# Nanobody mutants against a Sel1 repeat protein

A glutamate on one helix of the target, a Sel1 repeat protein from Alphaproteobacteria, marked this site: the starting nanobody's CDR2 loop cupped it with hydrogen bonds. Every structure and binding change here came from a computed assessment of each variant, not from measurement.

Target sequence: MAYSDTPVEPANLLGAHSLPDDLYRAGLAYATGTGTEINLVEAHKWFNLAAVRGHEDARAQRQEMAEMLTSAEVKLALQSARDWMKLAN

Starting nanobody: EVKLVESGGGLVQPGGSLRLSCAASGFSGPPRLMGWYRQTPGKQRDLVADIFPLGSIVYGDSVKGRFTISRDNTKNTVYLQMNSLKPEDTAVYYCAANPPIRRTEKYWGQGTQVTVSS

A model of the two together, with the target as the first chain:
């Protein structure tokens, strides 16, 4: 699916009821710098969460982020995703 | 030291095609993320297309289906094939590249003007 011109939902408005595509679009925003500064750690987190929720393209994009991050940065993103899942319940 | 050199812009009639090229040099290794952005006067730069290290591609909605990004890793060059051009595509097109370590900063080319005019 192509990247949309639709405004990206701000990350702090995402919650347990967010659709997988909303999480995926947050990841794209951080990966490309669209409407926010580029932050590949955040992008990895949101692609990971979208993948957990079943988004078809998110796993590939998470792997793209991991290719551009250090192992320490990936660990931070994974921890941040785990923390988010606890709070979103 | 880092250089992104764009070429291929110009004047074209609506419905026409152009192919942009951007050659990257001066990176210590191949640039990982490369892409194209465009800007019209008074507006922020908009994403046209990004191609990621493992081959994933993201397009802006207004260009999906009409534009195709590709890269040649042996030449460190990224291409943008632009078909079915519309007057709304008129803009300065910038090549962008990110090194893996400096993920919050993009390197930019000088820009190449694309004008679609009847």
């Amino acid at each position: 699916m192509a990247y949309s011109d639709t405004p990206v939902e701000p990350a702090n408005l995402l919650g347990a009821h967010s659709l997988p595509d909303d999480l995926y679009r947050a990841g794209l925003a951080y990966a490309t710098g669209t409407g926010t500064e580029i932050n590949l750690v955040e992008a990895h987190k949101w692609f990971n969460l979208a993948a957990v929720r079943g988004h078809e393209d998110a796993r590939a994009q998470r792997q793209e982020m991991a290719e551009m991050l250090t192992s320490a940065e990936v660990k931070l993103a994974l921890q941040s995703a785990r923390d988010w899942m606890k709070l979103a319940n | 030291e880092v250089k992104l050199v764009e070429s291929g812009g110009g004047l074209v009639q609506p419905g026409g095609s152009l192919r942009l090229s951007c050659a990257a040099s001066g990176f210590s290794g191949p640039p990982r993320l490369m892409g194209w952005y465009r800007q019209t006067p008074g507006k922020q730069r908009d994403l046209v297309a990004d191609i990621f290290p493992l081959g994933s591609i993201v397009y802006g909605d207004s260009v999906k289906g009409r534009f195709t990004i590709s890269r040649d890793n042996t030449k460190n060059t990224v291409y943008l094939q632009m078909n079915s051009l519309k007057p709304e595509d008129t803009a300065v097109y910038y090549c962008a590249a990110n090194p893996p370590i400096r993920r919050t900063e993009k390197y930019w080319g000088q820009g190449t003007q694309v004008t679609v005019s009847s």

Numbering ran sequentially along each chain, not by an antibody scheme, making that glutamate Glu64. All mutations were in the binder, and each mutant was built on and compared with the incumbent, the best design so far.

## p.Arg103Trp

Arg103, in CDR3, only grazed target Ile38. The p.Arg103Trp mutant was predicted to bind more tightly than the start and became the incumbent. Trp103 lay against target Ile38, Asn39, Leu40 and Leu69 and hydrogen-bonded to Glu73, while binder Leu33 reached target Met68. This largely hydrophobic patch probably suited a ring better than a flexible, charged chain.

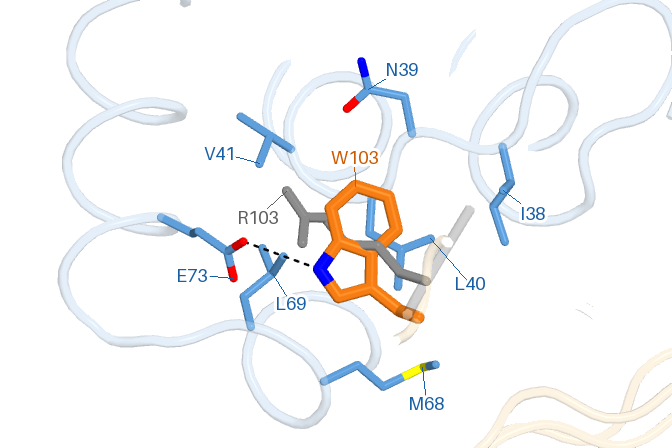
Close-up of p.Arg103Trp, with the old side chain gray, the new one orange and target residues, including Ile38, Leu40, Leu69 and Glu73, blue. Throughout, dashed lines are the polar contacts of just the one model drawn; only those that persist from model to model count as bonds in the text.

## p.Leu33Gln and p.Val58Ala

Leu33 in CDR1 rested on target Met68, and Val58 in CDR2 on target Leu28. Following both mutations, modelled binding was stronger, and the pair was carried forward. Gln33 hydrogen-bonded to the target's Ala31 backbone, and Ala58 still touched Leu28. Binder Tyr37 and Phe52 gained contacts with target Thr32 and Gln61, respectively. The binder may have settled closer, but neither mutation could be credited alone.

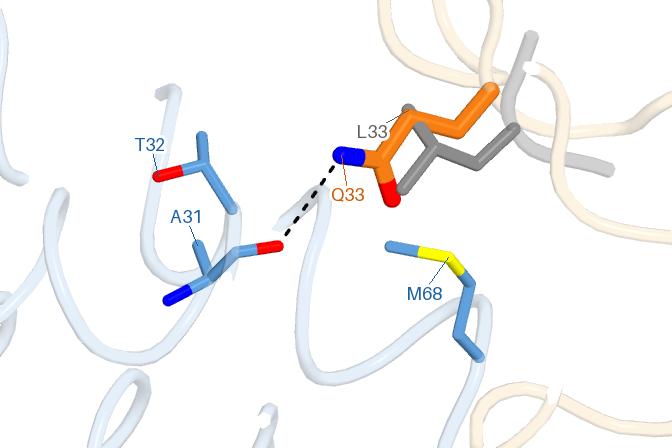
p.Leu33Gln beside target Ala31, Thr32 and Met68.

## p.Ser56His

Ser56 in CDR2 touched target Glu64 and hydrogen-bonded to it through both backbone and hydroxyl. With histidine there, binding was expected to stay about level, and the incumbent stood. His56 kept the backbone bond and leaned on target Ala60 and Glu64, which perhaps offset the lost hydroxyl bond.

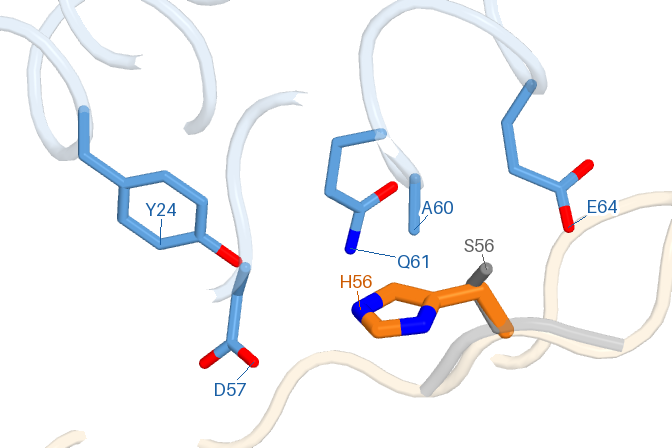
p.Ser56His near target Ala60, Gln61 and Glu64.

## p.Ser56Phe and p.Ile57His

In CDR2, Ser56 bonded to target Glu64, while Ile57 merely brushed target Gln61. The double mutant was predicted to underperform the incumbent by a wide margin. It had no reliable pose, so contacts could not explain the loss or assign it to either mutation.

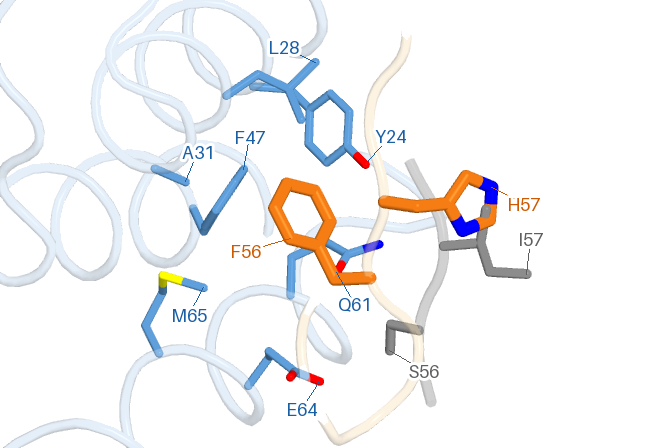
p.Ser56Phe and p.Ile57His with target Tyr24, Leu28, Gln61 and Glu64.

## p.Pro53Lys and p.Trp103Arg

Pro53 in CDR2 sat against target Glu67 and Met68, and Trp103 covered the patch around target Leu40. Relative to the incumbent, computed binding deteriorated sharply. The pose shifted, Lys53 made only a backbone hydrogen bond to target Glu64, and Arg103 found no lasting partner. Binder Arg32 lost its bond to target Glu67, and binder Tyr37 and Leu47 left target Thr32. Removing both packing rings probably unseated the binder.

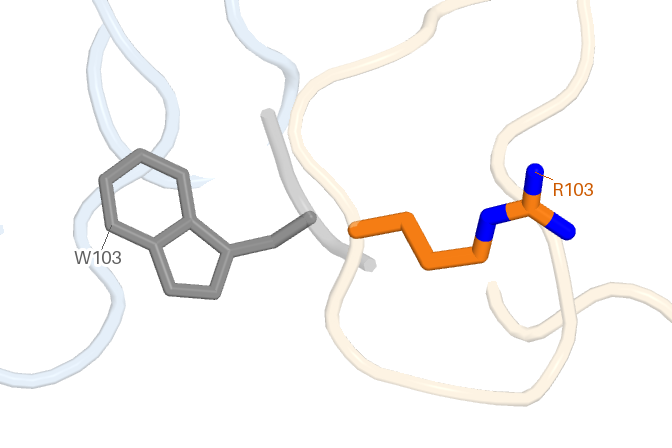
p.Trp103Arg, with the old binder laid onto the new pose and no target residue close enough to draw.

## p.Leu54His

Leu54 in CDR2 lay along target Gln63, Glu64 and Glu67, its backbone bonded to Glu64. The mutant was predicted to bind far less tightly than the incumbent. His54 added a hydrogen bond to Glu64 but lost Gln63. Binder Arg32 also lost its bond to Glu67, and Trp103 left target Asn39. Leucine may have fitted the aliphatic stems of these polar helix residues better than a flat, polar ring.

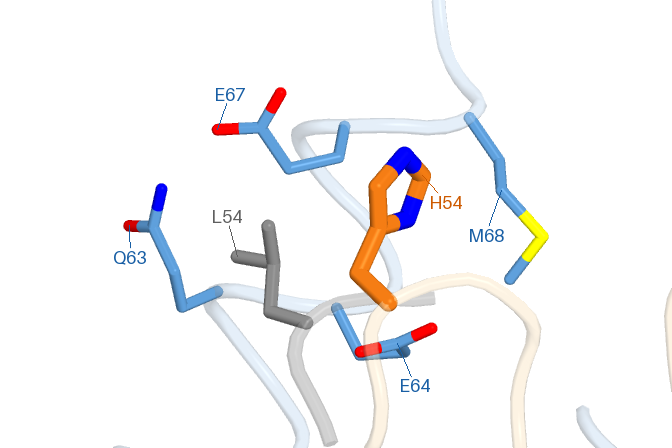
p.Leu54His against target Gln63, Glu64 and Glu67.

## p.Arg32Asn and p.Gln33Tyr

In CDR1, Arg32 bonded to the target's Glu67 backbone and touched Met68, while Gln33 bonded to the target's Ala31 backbone. Following these mutations, modelled binding was much weaker. No dependable pose emerged, so loss of those bonds remained only a possible cause.

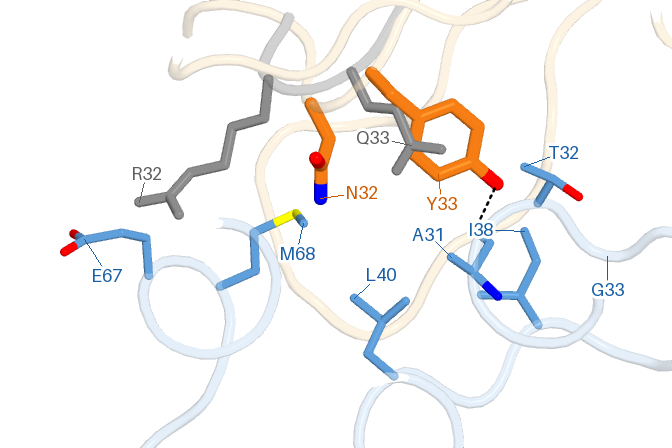
p.Arg32Asn and p.Gln33Tyr near target Ala31, Thr32, Glu67 and Met68.

## p.Arg32Tyr

Here Arg32, the partner of target Glu67 and Met68, changed alone. Binding was expected to decrease relative to the incumbent. Tyr32 bonded to the target's Ala31 backbone and packed against Leu40, Met65 and Met68, while binder Tyr37 left target Thr32. The extra packing apparently did not repay that loss and the missing link to Glu67.

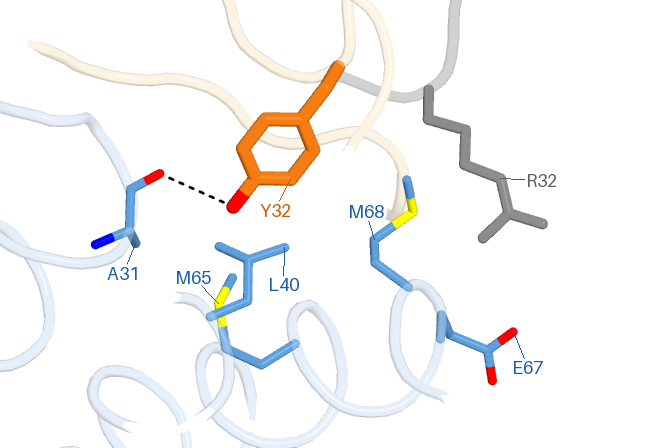
p.Arg32Tyr among target Ala31, Leu40, Met65, Glu67 and Met68.

## p.Gly55Val and p.Ile57Val

In CDR2, the Gly55 backbone bonded to target Glu64, and Ile57 scarcely reached target Gln61. This mutant fell far short of the incumbent in predicted binding. Val55 kept the bond, and the Val57 backbone bonded to Gln61. Binder Asp50 replaced Tyr37 against target Thr32, and Phe52 left Gln61. A branched residue in place of glycine may have strained the turn, though neither mutation was isolated.

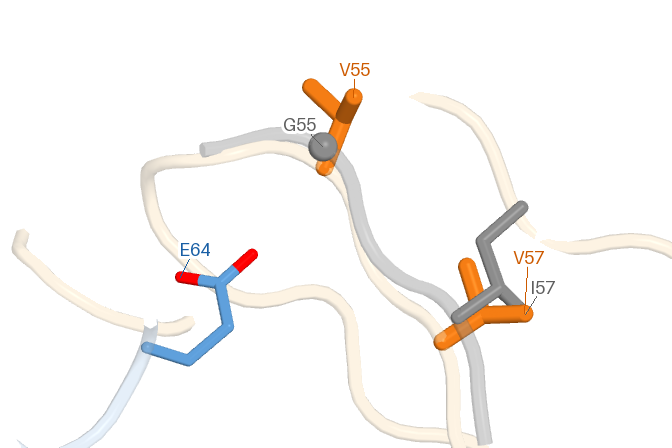
p.Gly55Val and p.Ile57Val with target Glu64.

## p.Leu54Tyr

Leu54, which lined target Gln63, Glu64 and Glu67, became tyrosine. Against the incumbent, computed binding deteriorated severely. The mutant could not be placed with confidence. Together with the histidine result, this suggested that aromatic rings fitted this spot poorly.

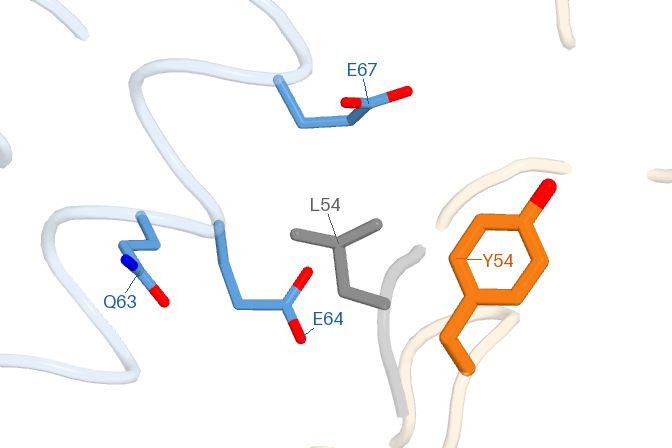
p.Leu54Tyr laid onto the earlier design's pose, beside target Gln63, Glu64 and Glu67.

## p.Phe52Arg

Phe52 in CDR2 nestled among target Ala31, Gln61, Glu64 and Met65. The arginine mutant was predicted to bind much less tightly than the incumbent. It gave no trustworthy pose, but burying a charge beside alanine and methionine would plausibly be costly, even with a glutamate nearby.

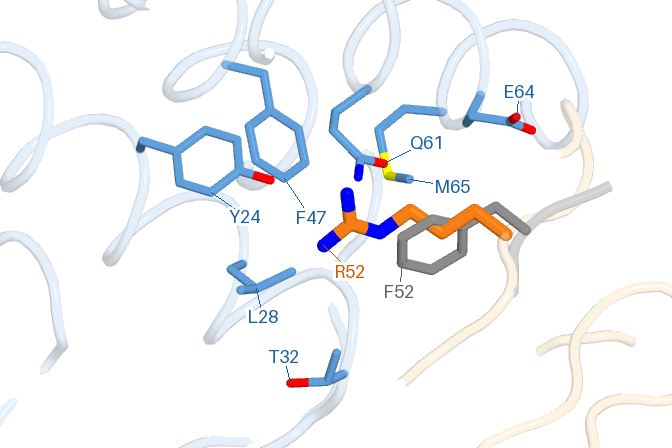
p.Phe52Arg laid onto the earlier design's pose, near target Leu28, Gln61, Glu64 and Met65.

## p.Phe52Val

The same ring, bridging target Ala31 and the Glu64 helix, gave way to a small hydrophobic side chain. Following p.Phe52Val, modelled binding was far weaker. The pose was again uncertain. Hydrophobicity alone seemed insufficient, and the ring's size and shape probably mattered too.

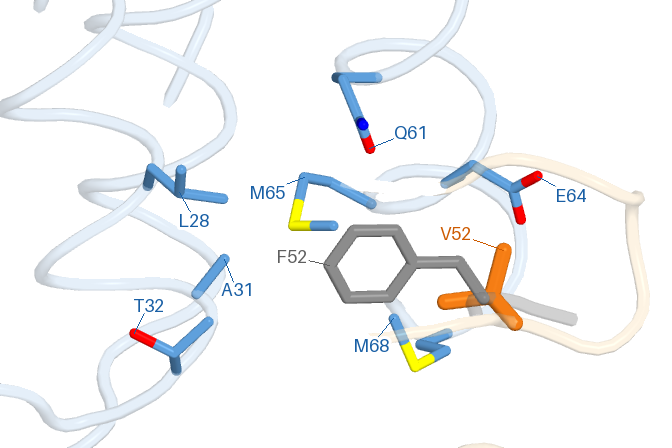
p.Phe52Val laid onto the earlier design's pose, among target Ala31, Gln61, Glu64 and Met65.

## p.Pro53Lys

Pro53, resting on target Glu67 and Met68, now changed alone. Binding was expected to fall steeply from the incumbent's level. Lys53 made only a backbone bond to target Glu64, and the Arg32 bond to target Glu67 and framework packing on target Thr32 vanished again. New contacts, including a salt bridge from binder Arg102 to target Glu73, did not compensate. Proline likely supplied both packing and loop rigidity.

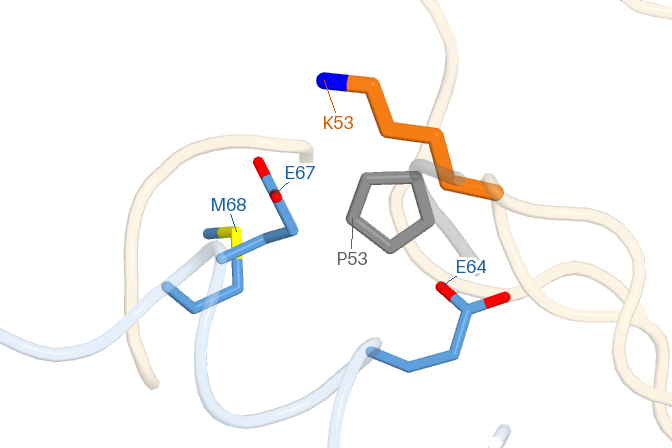
p.Pro53Lys beside target Glu64, Glu67 and Met68.

## p.Asn98Tyr and p.Trp103Met

In CDR3, Asn98 skimmed target Ile38, and Trp103 covered target Ile38, Asn39, Leu40 and Leu69. The mutant was predicted to underperform the incumbent. Tyr98 packed against Ile38 and, like binder Lys106, bonded to the target's Thr32 backbone. However, Met103 held no stable contact, and binder Tyr37 left Thr32. Vacating the Leu40 patch was a plausible cause, though the mutations were not separated.

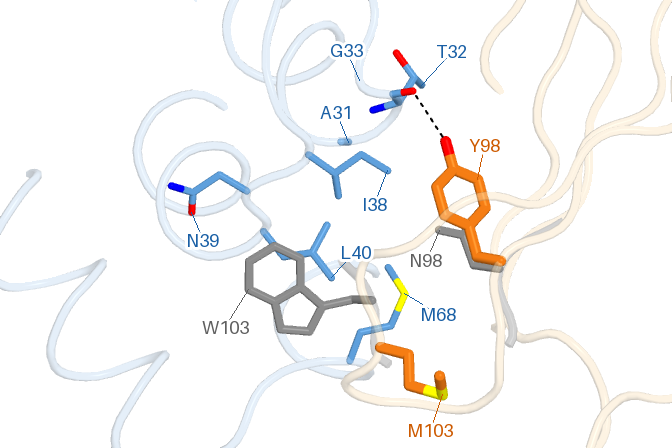
p.Asn98Tyr and p.Trp103Met near target Thr32, Ile38, Asn39 and Leu40.

## p.Gln33Val

Gln33 in CDR1 hydrogen-bonded to the backbone of target Ala31. With valine, computed binding persisted essentially unchanged, and the incumbent was retained. Val33 made only glancing contact with target Thr32, suggesting that the glutamine's bond contributed little.

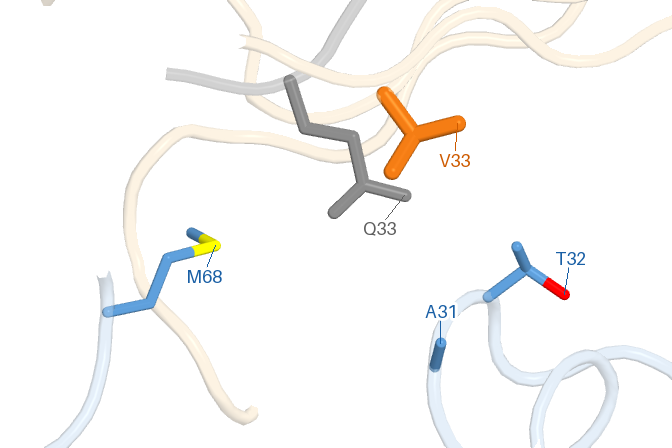
p.Gln33Val with target Ala31, Thr32 and Met68.

## p.Pro53Leu and p.Ser56Thr

In CDR2, Pro53 touched target Glu67 and Met68, and Ser56 bonded to target Glu64. This mutant was predicted to bind far less tightly than the incumbent. No credible pose was available to explain why. Earlier single mutants made the loss of proline the likelier cause, without clearing threonine.

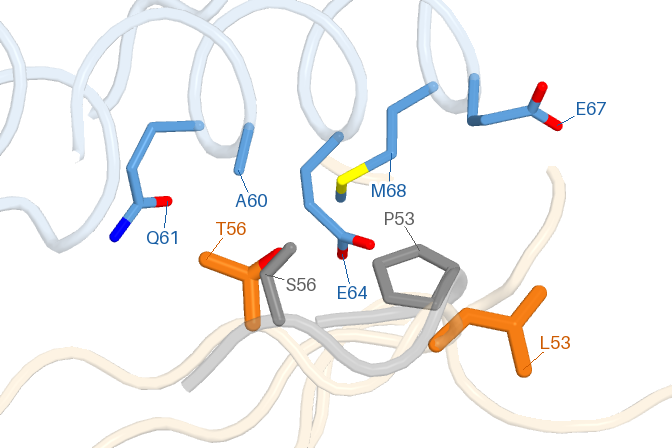
p.Pro53Leu and p.Ser56Thr near target Glu64, Glu67 and Met68.

## p.Trp103Pro

Trp103 in CDR3 spanned target Ile38, Asn39, Leu40 and Leu69. Following p.Trp103Pro, modelled binding was stronger, and this mutant became the incumbent. Pro103 packed against target Leu40 and Met68, and binder Thr104 also reached Leu40. Like tryptophan, and unlike flexible arginine or methionine, proline offered a rigid packing surface, and it may also have steadied the loop.

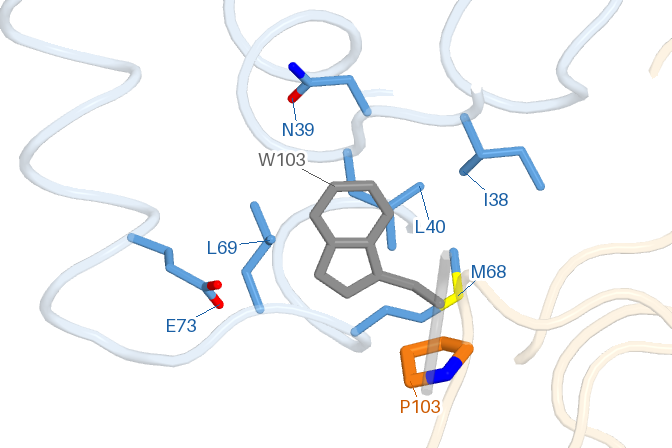
p.Trp103Pro among target Ile38, Leu40, Met68 and Leu69.

## The resulting design

The best design carried p.Leu33Gln, p.Val58Ala and p.Arg103Pro relative to the start. It was predicted to bind far better than the start, with a confidently modelled interface.

Final sequence: EVKLVESGGGLVQPGGSLRLSCAASGFSGPPRQMGWYRQTPGKQRDLVADIFPLGSIAYGDSVKGRFTISRDNTKNTVYLQMNSLKPEDTAVYYCAANPPIRPTEKYWGQGTQVTVSS

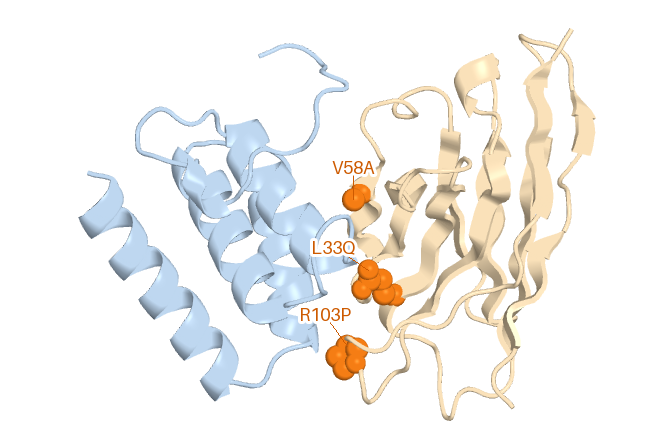
The whole final complex, with the target pale blue, the binder pale orange and side chains that differ from the start as orange spheres.

## What this target wanted

The predictions favored a CDR2 turn that held target Glu64 through the backbones of binder residues 54 to 56. They preferred an aromatic Phe52 between the helices, a rigid Pro53 and an aliphatic Leu54. Gly55 seemed worth keeping, although it changed only alongside Ile57. Position 56 accepted serine or histidine.

Elsewhere on the binder, they favored Arg32, which formed a salt bridge with target Glu67 in the final model, and a ring at 103 against target Leu40, with proline ahead of tryptophan. Position 33 accepted glutamine or valine alongside a small Ala58. In the framework, Tyr37 and Leu47 rested on target Thr32 and Asp61 paired with target Arg25, though none was mutated.

The predictions disfavored long, positively charged side chains at binder positions 52, 53 and 103, a small one at 52, and aromatic rings at 32 or 54. Added contacts did not rescue mutants that disturbed the packing of Phe52, Pro53 or Leu54.